Mutations in an antibody Fv directed at Pcc1

A tyrosine projecting from a strand marked the site on transcription factor Pcc1, from Ascoidea rubescens DSM 1968, against which this Fv was designed. All complexes were computer models, and all binding outcomes were predicted from them rather than measured.

Target: MSFTSSLTLNIPFQLQNQASIALKTLSVDPILRPDDAKVSYLISYISNCHYLHIDLYAISDRVLRVLANNIIASLKTIVECFDEF

Starting design: VH: DVQLQESGPSLVKPSQTLSLTCSVTGDSVEYGHWSWIRKFPGNRLEYMGYVNSNGGTLYNPSLKSRISITRDTSKNQYYLDLNSVTTEDTATYYCANHDLEYWGQGTLVTVSA VL: DIVLTQSPATLSVTPGNSVSLSCRASQSVDVLLHWYQQKSHESPRLLIKYADVRISGIPSRFSGSGSGTDFTLSINSVETEDFGMYFCQQGSTEIFTFGGGTKLEIK

Predicted structure:
């Protein structure tokens, strides 16, 4: 399996809960075509900021764009839920 | 199906380097993060570290002066080197993917004079 | 380091009865707490991820709950194949840590 296209997203969150819920929400959705793409997630705490690191790999730029757009759309929805102030 | 299998010596002398290989099938070590974990006598598990897609590494601070994790994407393998071992390094060593869903069978390494 | 304390260390149960296993974290891990089963001479088997998400293929008698610092693994109507070690693991830091384990044994 050779993935020729890749992207890394580094998403800062102010609160631990926000990064954790985002990770849980994104990671329970399986990749529909695992031969075409792979996603991996990592949490870190750097300089008082909770990061969700998302590595995306795909067989093509076209597949990568679809994957990235889907993840970003999901993140937008998740972040909007956090804005309950 | 992702499968991982550890291989290497079962006996290592103190002060030597413990070297293990993880062979991966059903997934590529080129992408994602690939981990080593060990289990001491008495059932204590310790996360040792990982190697990622760019060859970058993260090591448990308790080991960082002695540990090296590397990979060979052409063989679809990744490796653990632990330097200057003592009898306290006697453990069963596991390789696993980063989210620890797929584990190798484990290999017991005894450090003894 | 985040310390995970599992209790009890050993739990004796008659098959058919239900049990709960505890994992307490020294600081919040939010929902990033996972449960494993390990039988003699086997690798750890992931049962529950993110506190309460059962892995595909794991029997429905296993369930997880909790968030923050207090977590529970429940086994309803324990079967003979369930005996072995159970470990919790936190994933909220880059270096994962594990609990000391609970041994589930036949009464």

Numbering is sequential along each chain; binder residues carry VH or VL, and unprefixed residues belong to the target. Initially, VH Y31 and VH S53 met that tyrosine, Y57, while VH D27 formed a salt bridge with K38. CDR-L1 and CDR-L2 lay along the helical stretch from Q16 to V28. Each round was compared with the working design, the best so far, and mutations were carried forward only where stated.

1. The VH Y31D, VH S53I and VL S28T variant was built from the starting design and was predicted to be a far weaker binder. VH Y31 had rested against F3, K38 and Y57 and hydrogen-bonded to the F3 backbone, while the VH and VL serines had bonded to Y57 and Q16, respectively. The variant could not be placed reliably, so loss of the aromatic ring was only one possible cause.

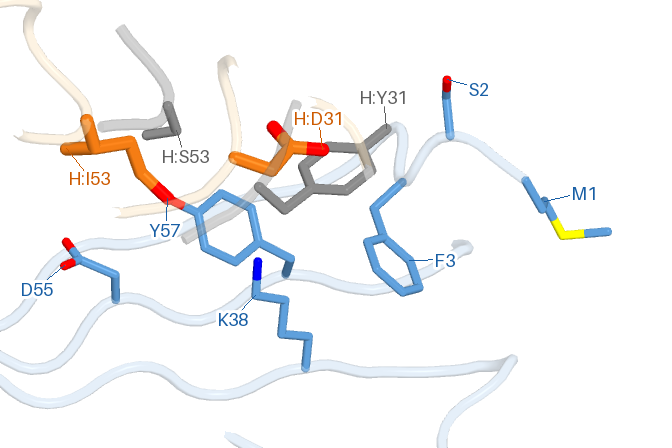
VH Y31D and VH S53I are shown with old side chains in gray, new ones in orange, and target residues, including F3, K38 and Y57, in blue. Only one of the repeated predictions is pictured each time, with dashes for its possible hydrogen bonds; a bond that most other predictions lack is treated as absent in the text.

2. With VH Y31H and VL E94R, the modelled association seemed to deteriorate. Histidine retained the tyrosine's contacts and added S2, and the CDR-L3 arginine lay against S44 as glutamate had. These contacts did not explain the decline, although CDR-L1 lost hydrogen bonds to Q16 and N17 elsewhere.

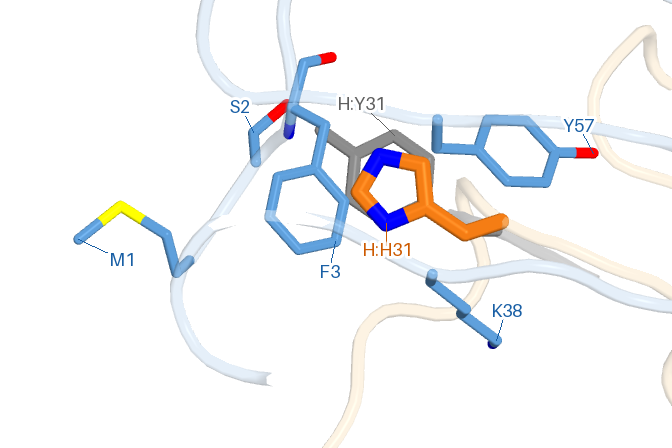
VH Y31H is shown with target S2, F3, K38 and Y57.

3. In the mutant carrying VH Y31W, VH H33F and VL K49L, predicted binding was greatly diminished. VH H33 had only grazed S40, L42 and D55, and framework residue VL K49 had scarcely reached S27. Added bulk may have crowded CDR-H1, but no dependable complex emerged to show it.

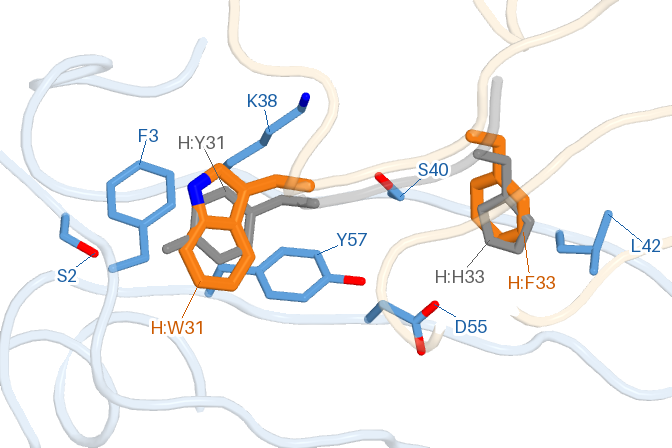
VH Y31W and VH H33F are shown with target F3, K38, S40, L42, D55 and Y57.

4. On this prediction, VL S28Y with VL L32V made binding weaker. In CDR-L1, the tyrosine lay against N17 and kept the backbone bond to Q16, but lacked serine's side-chain bond. Valine still reached S20 and L23. Nearby, VL D30 lost its bond to N17 and VL V31 left S20 and I21, suggesting a poorer fit of the loop on the helix.

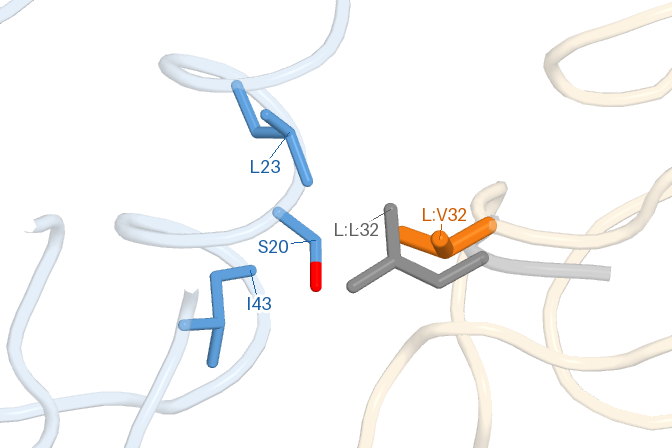
VL L32V is shown with target S20, L23 and I43.

5. For predicted binding, VH H33R with VL Y50F was beneficial, and both entered the working design. Where histidine had made marginal contact, the longer, positively charged arginine lay against L42 and formed a salt bridge with D55. The CDR-L2 phenylalanine kept its ring against L23, K24 and S27, giving up the hydroxyl bond to S27 and contact with V28. The salt bridge plausibly drove the gain, although neither mutation was tested alone.

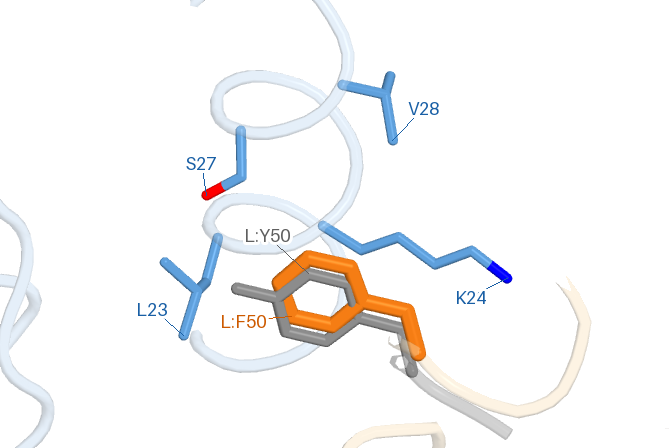
VL Y50F is shown with target L23, K24, S27 and V28.

6. With VH H98F and VH E101D installed in CDR-H3, the Fv was predicted to be a superior binder, and both were retained. Histidine had only brushed Y41 and L42, whereas phenylalanine settled against L42, a suitable partner for a nonpolar ring. Neither acid at VH 101 engaged the target steadily. VL S28 regained its side-chain bond to Q16 and VL V31 its contact with I21, while VL D30 lost bonds to Q16 and S20.

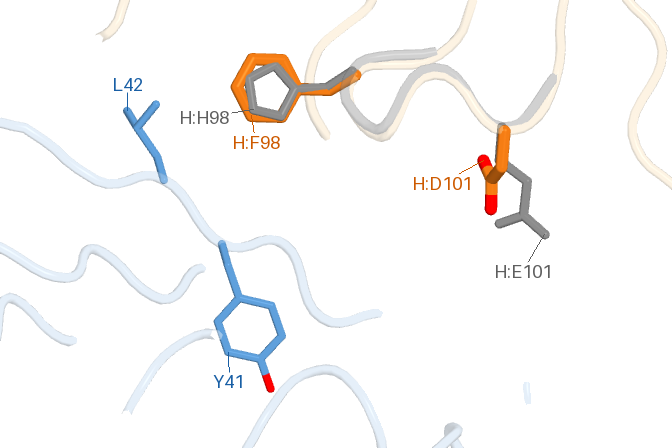
VH H98F and VH E101D are shown with target Y41 and L42.

7. The VL F50V and VL S92Y variant, built from the working design, was computed to be the weaker binder. Valine held K24 but no longer spanned L23 and S27, probably because it was too small. The CDR-L3 tyrosine turned a glancing contact with Q16 into packing and a hydrogen bond, but VL S28 lost its own bonds to that residue.

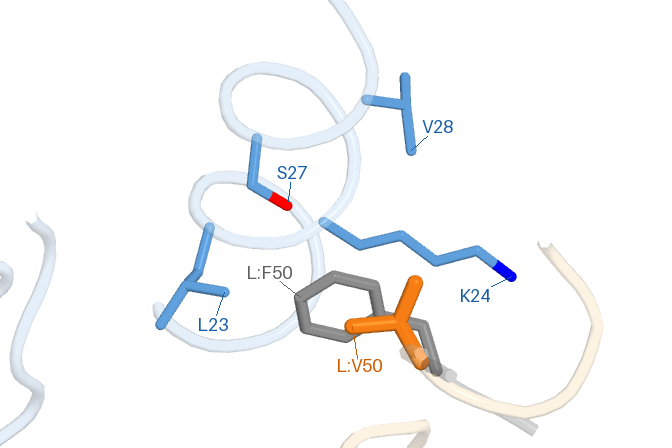
VL F50V is shown with target L23, K24, S27 and V28.

8. With VH Y31L and VL S28Q, association appeared to worsen in the model. Leucine preserved packing against F3, K38 and Y57 but had no polar group to offer the F3 backbone. Glutamine hardly reached Q16, to which serine had been hydrogen-bonded. Either loss could have mattered, and new bonds from VL D30 to Q16 and S20 apparently did not compensate.

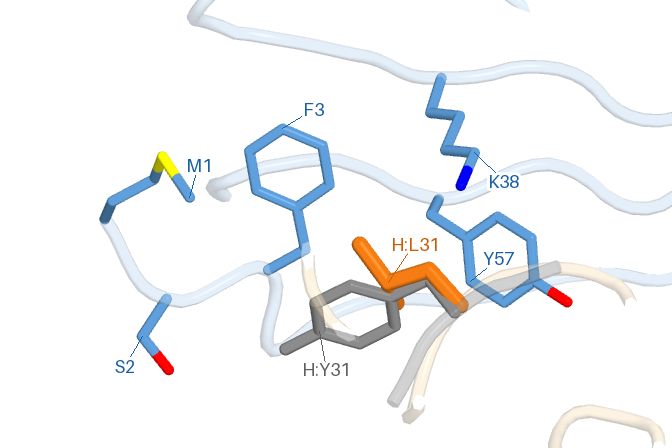
VH Y31L is shown with target F3, K38 and Y57.

9. In the VH R33A, VL D30S and VL L32M mutant, predicted binding was sharply diminished. Alanine removed the arginine's salt bridge with D55, its packing against L42 and a hydrogen bond it had acquired to S40. Serine kept N17 but lost S20, and methionine met S20 and L23 as leucine had. Removal of the arginine seemed the likeliest main cause, consistent with round 5.

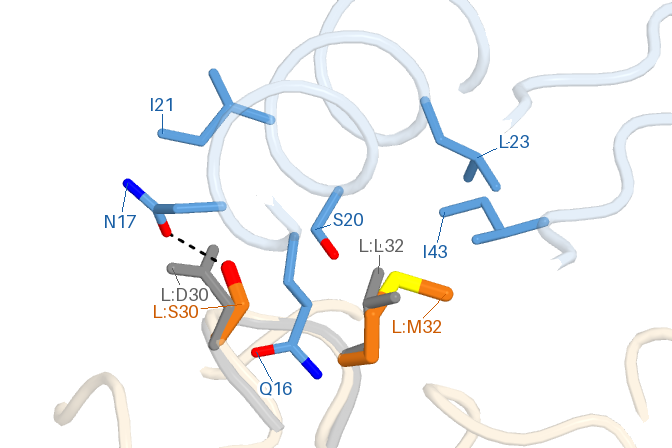
VL D30S and VL L32M are shown with target N17, S20, I21 and L23.

10. As modelled, VH Y31G with VH F98A made binding weaker. Of the tyrosine's contacts, glycine kept only the backbone bond to K38, and alanine fell short of L42. New contacts, including VH E30 with S2 and VH Y50 with L42, apparently did not replace the surface of the two rings.

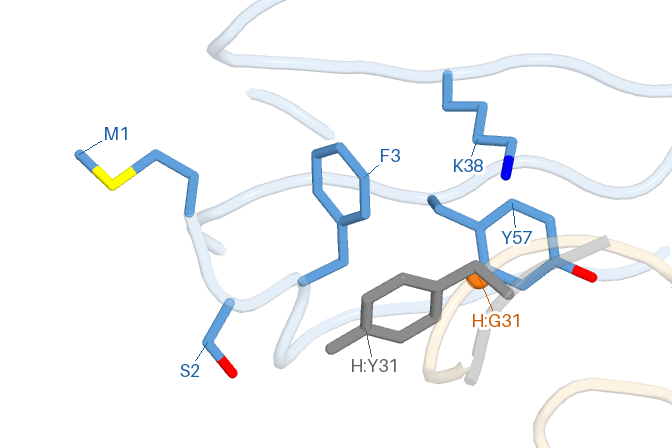
VH Y31G is shown with target S2, F3, K38 and Y57.

11. For computed binding, the combination of VH Y31W, VH G32P and VL D30A was harmful. Tryptophan covered S2, F3 and Y57 but lost the K38 contacts and the bond to the F3 backbone. Proline pressed against S40 and Y57, which glycine had only skimmed. Alanine exchanged N17 and S20 for packing against Q16. The added nonpolar contact seemed a poor trade for the lost hydrogen bonds.

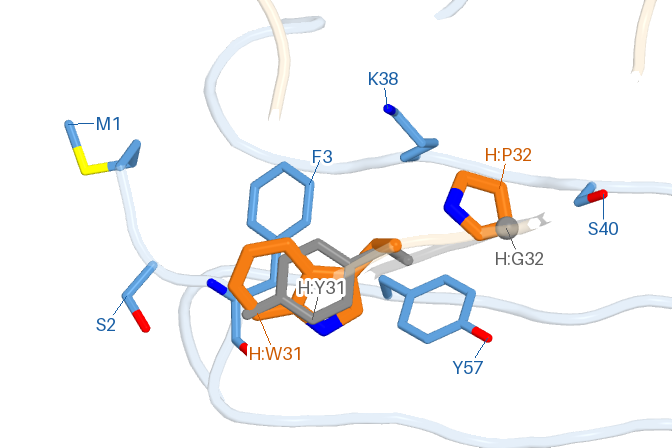
VH Y31W and VH G32P are shown with target S2, F3, K38, S40 and Y57.

12. With VH Y31S, VL F50Y and VL E94R installed, the Fv was expected to be a far inferior binder. Its placement was too uncertain to assign contacts. Serine removed the ring that had met F3, K38 and Y57, and arginine reversed a charge at the rim near I43 and S44. Tyrosine at VL 50 had fitted the helix in the starting design, making it a less likely cause.

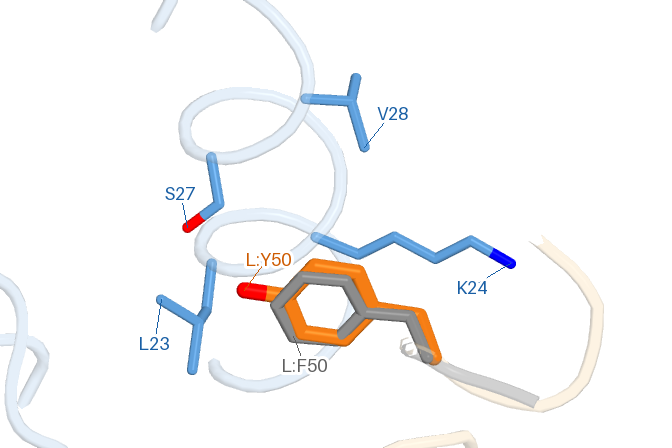
VL F50Y, laid onto the earlier design's pose, is shown with target L23, K24, S27 and V28.

13. The VH G32S and VL D52G variant of the working design was predicted to be much the weaker binder. VL D52 had formed a salt bridge with K24, which glycine could not supply, and serine added a side chain close to K38, S40 and Y57. Without a credible model of the complex, lost charge pairing and crowding both remained conjectures.

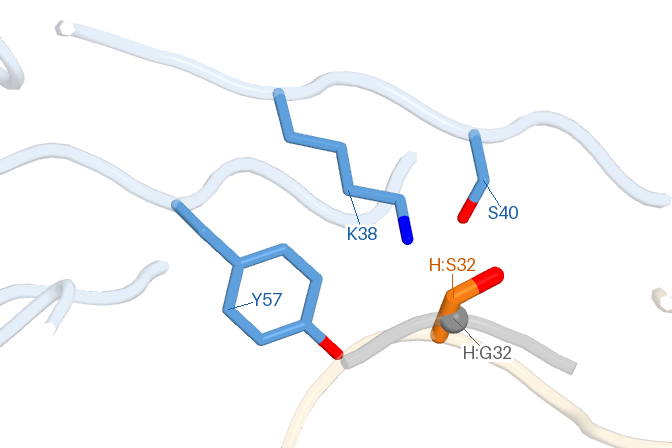
VH G32S is shown with target K38, S40 and Y57.

14. With VL D52P and VL E94R, the modelled association seemed to deteriorate severely. No trustworthy arrangement was found. VL E94 had been peripheral, whereas proline removed the acidic partner of K24 and may have distorted CDR-L2. Together with round 13, this pointed to the salt bridge, without isolating it.

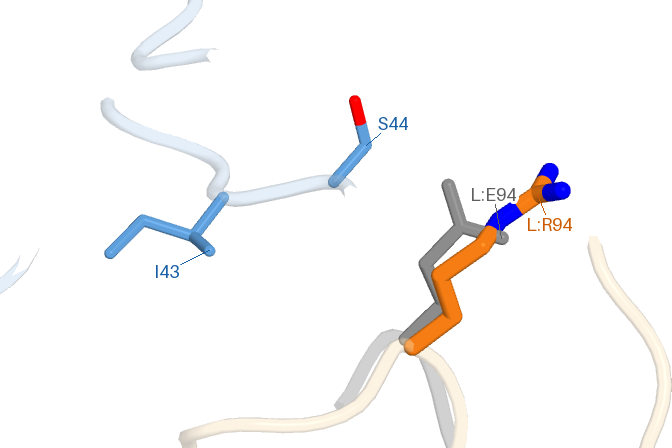
VL E94R, laid onto the earlier design's pose, is shown with target I43 and S44.

15. In the VH S28R, VH L58V and VL I55M mutant, predicted binding was enhanced, and all three mutations were kept. The CDR-H1 arginine merely brushed M1, where serine had brushed M1 and K38. The other positions, in CDR-H2 and CDR-L2, had no persistent target contact before or after. VH G32 gained a backbone bond to Y57, but this had also appeared in rounds 2 and 10, so the contacts left the improvement largely unexplained.

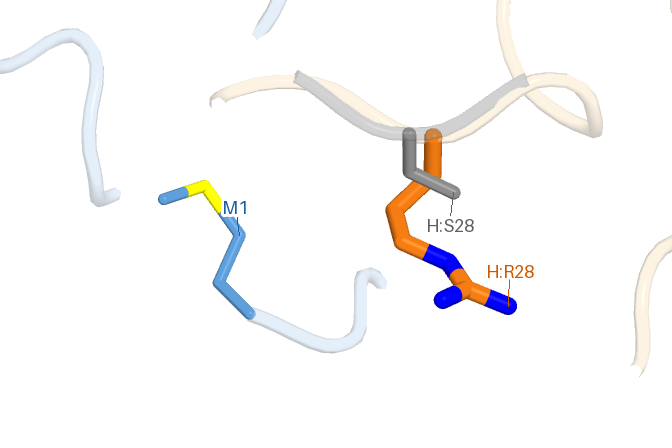
VH S28R is shown with target M1.

The round 15 design was the best overall and was predicted to bind far better than the starting Fv, with a confidently modelled interface. It carried VH S28R, VH H33R, VH L58V, VH H98F, VH E101D, VL Y50F and VL I55M.

Final design: VH: DVQLQESGPSLVKPSQTLSLTCSVTGDRVEYGRWSWIRKFPGNRLEYMGYVNSNGGTVYNPSLKSRISITRDTSKNQYYLDLNSVTTEDTATYYCANFDLDYWGQGTLVTVSA VL: DIVLTQSPATLSVTPGNSVSLSCRASQSVDVLLHWYQQKSHESPRLLIKFADVRMSGIPSRFSGSGSGTDFTLSINSVETEDFGMYFCQQGSTEIFTFGGGTKLEIK

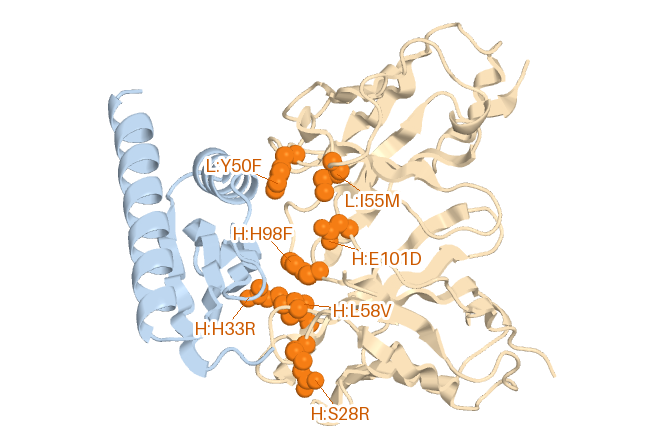
The whole final complex is shown with the target in pale blue, the binder in pale orange and side chains that differ from the start as orange spheres.

Because mutations always came in groups, the preferences at single positions remained inferences. On the target's strands and adjoining loop, the predictions favored tyrosine at VH 31 against F3, K38 and Y57, arginine at VH 33 reaching D55, and a nonpolar ring at VH 98 against L42. An acid at VH 27, never varied, paired with K38, while glycine at VH 32 and serine at VH 53 bonded to Y57.

Along the helix, they favored an aromatic ring at VL 50, an acid at VL 52 opposite K24, aspartate at VL 30 beside N17, and aliphatic side chains at VL 31, VL 32 and VL 53. They disfavored variants that replaced VH Y31, even with another aromatic, shortened VH R33, VH F98 or VL F50, or removed VL D52. Variants enlarging VH G32 or VL S28, or placing arginine at VL 94, also consistently fared worse in the models.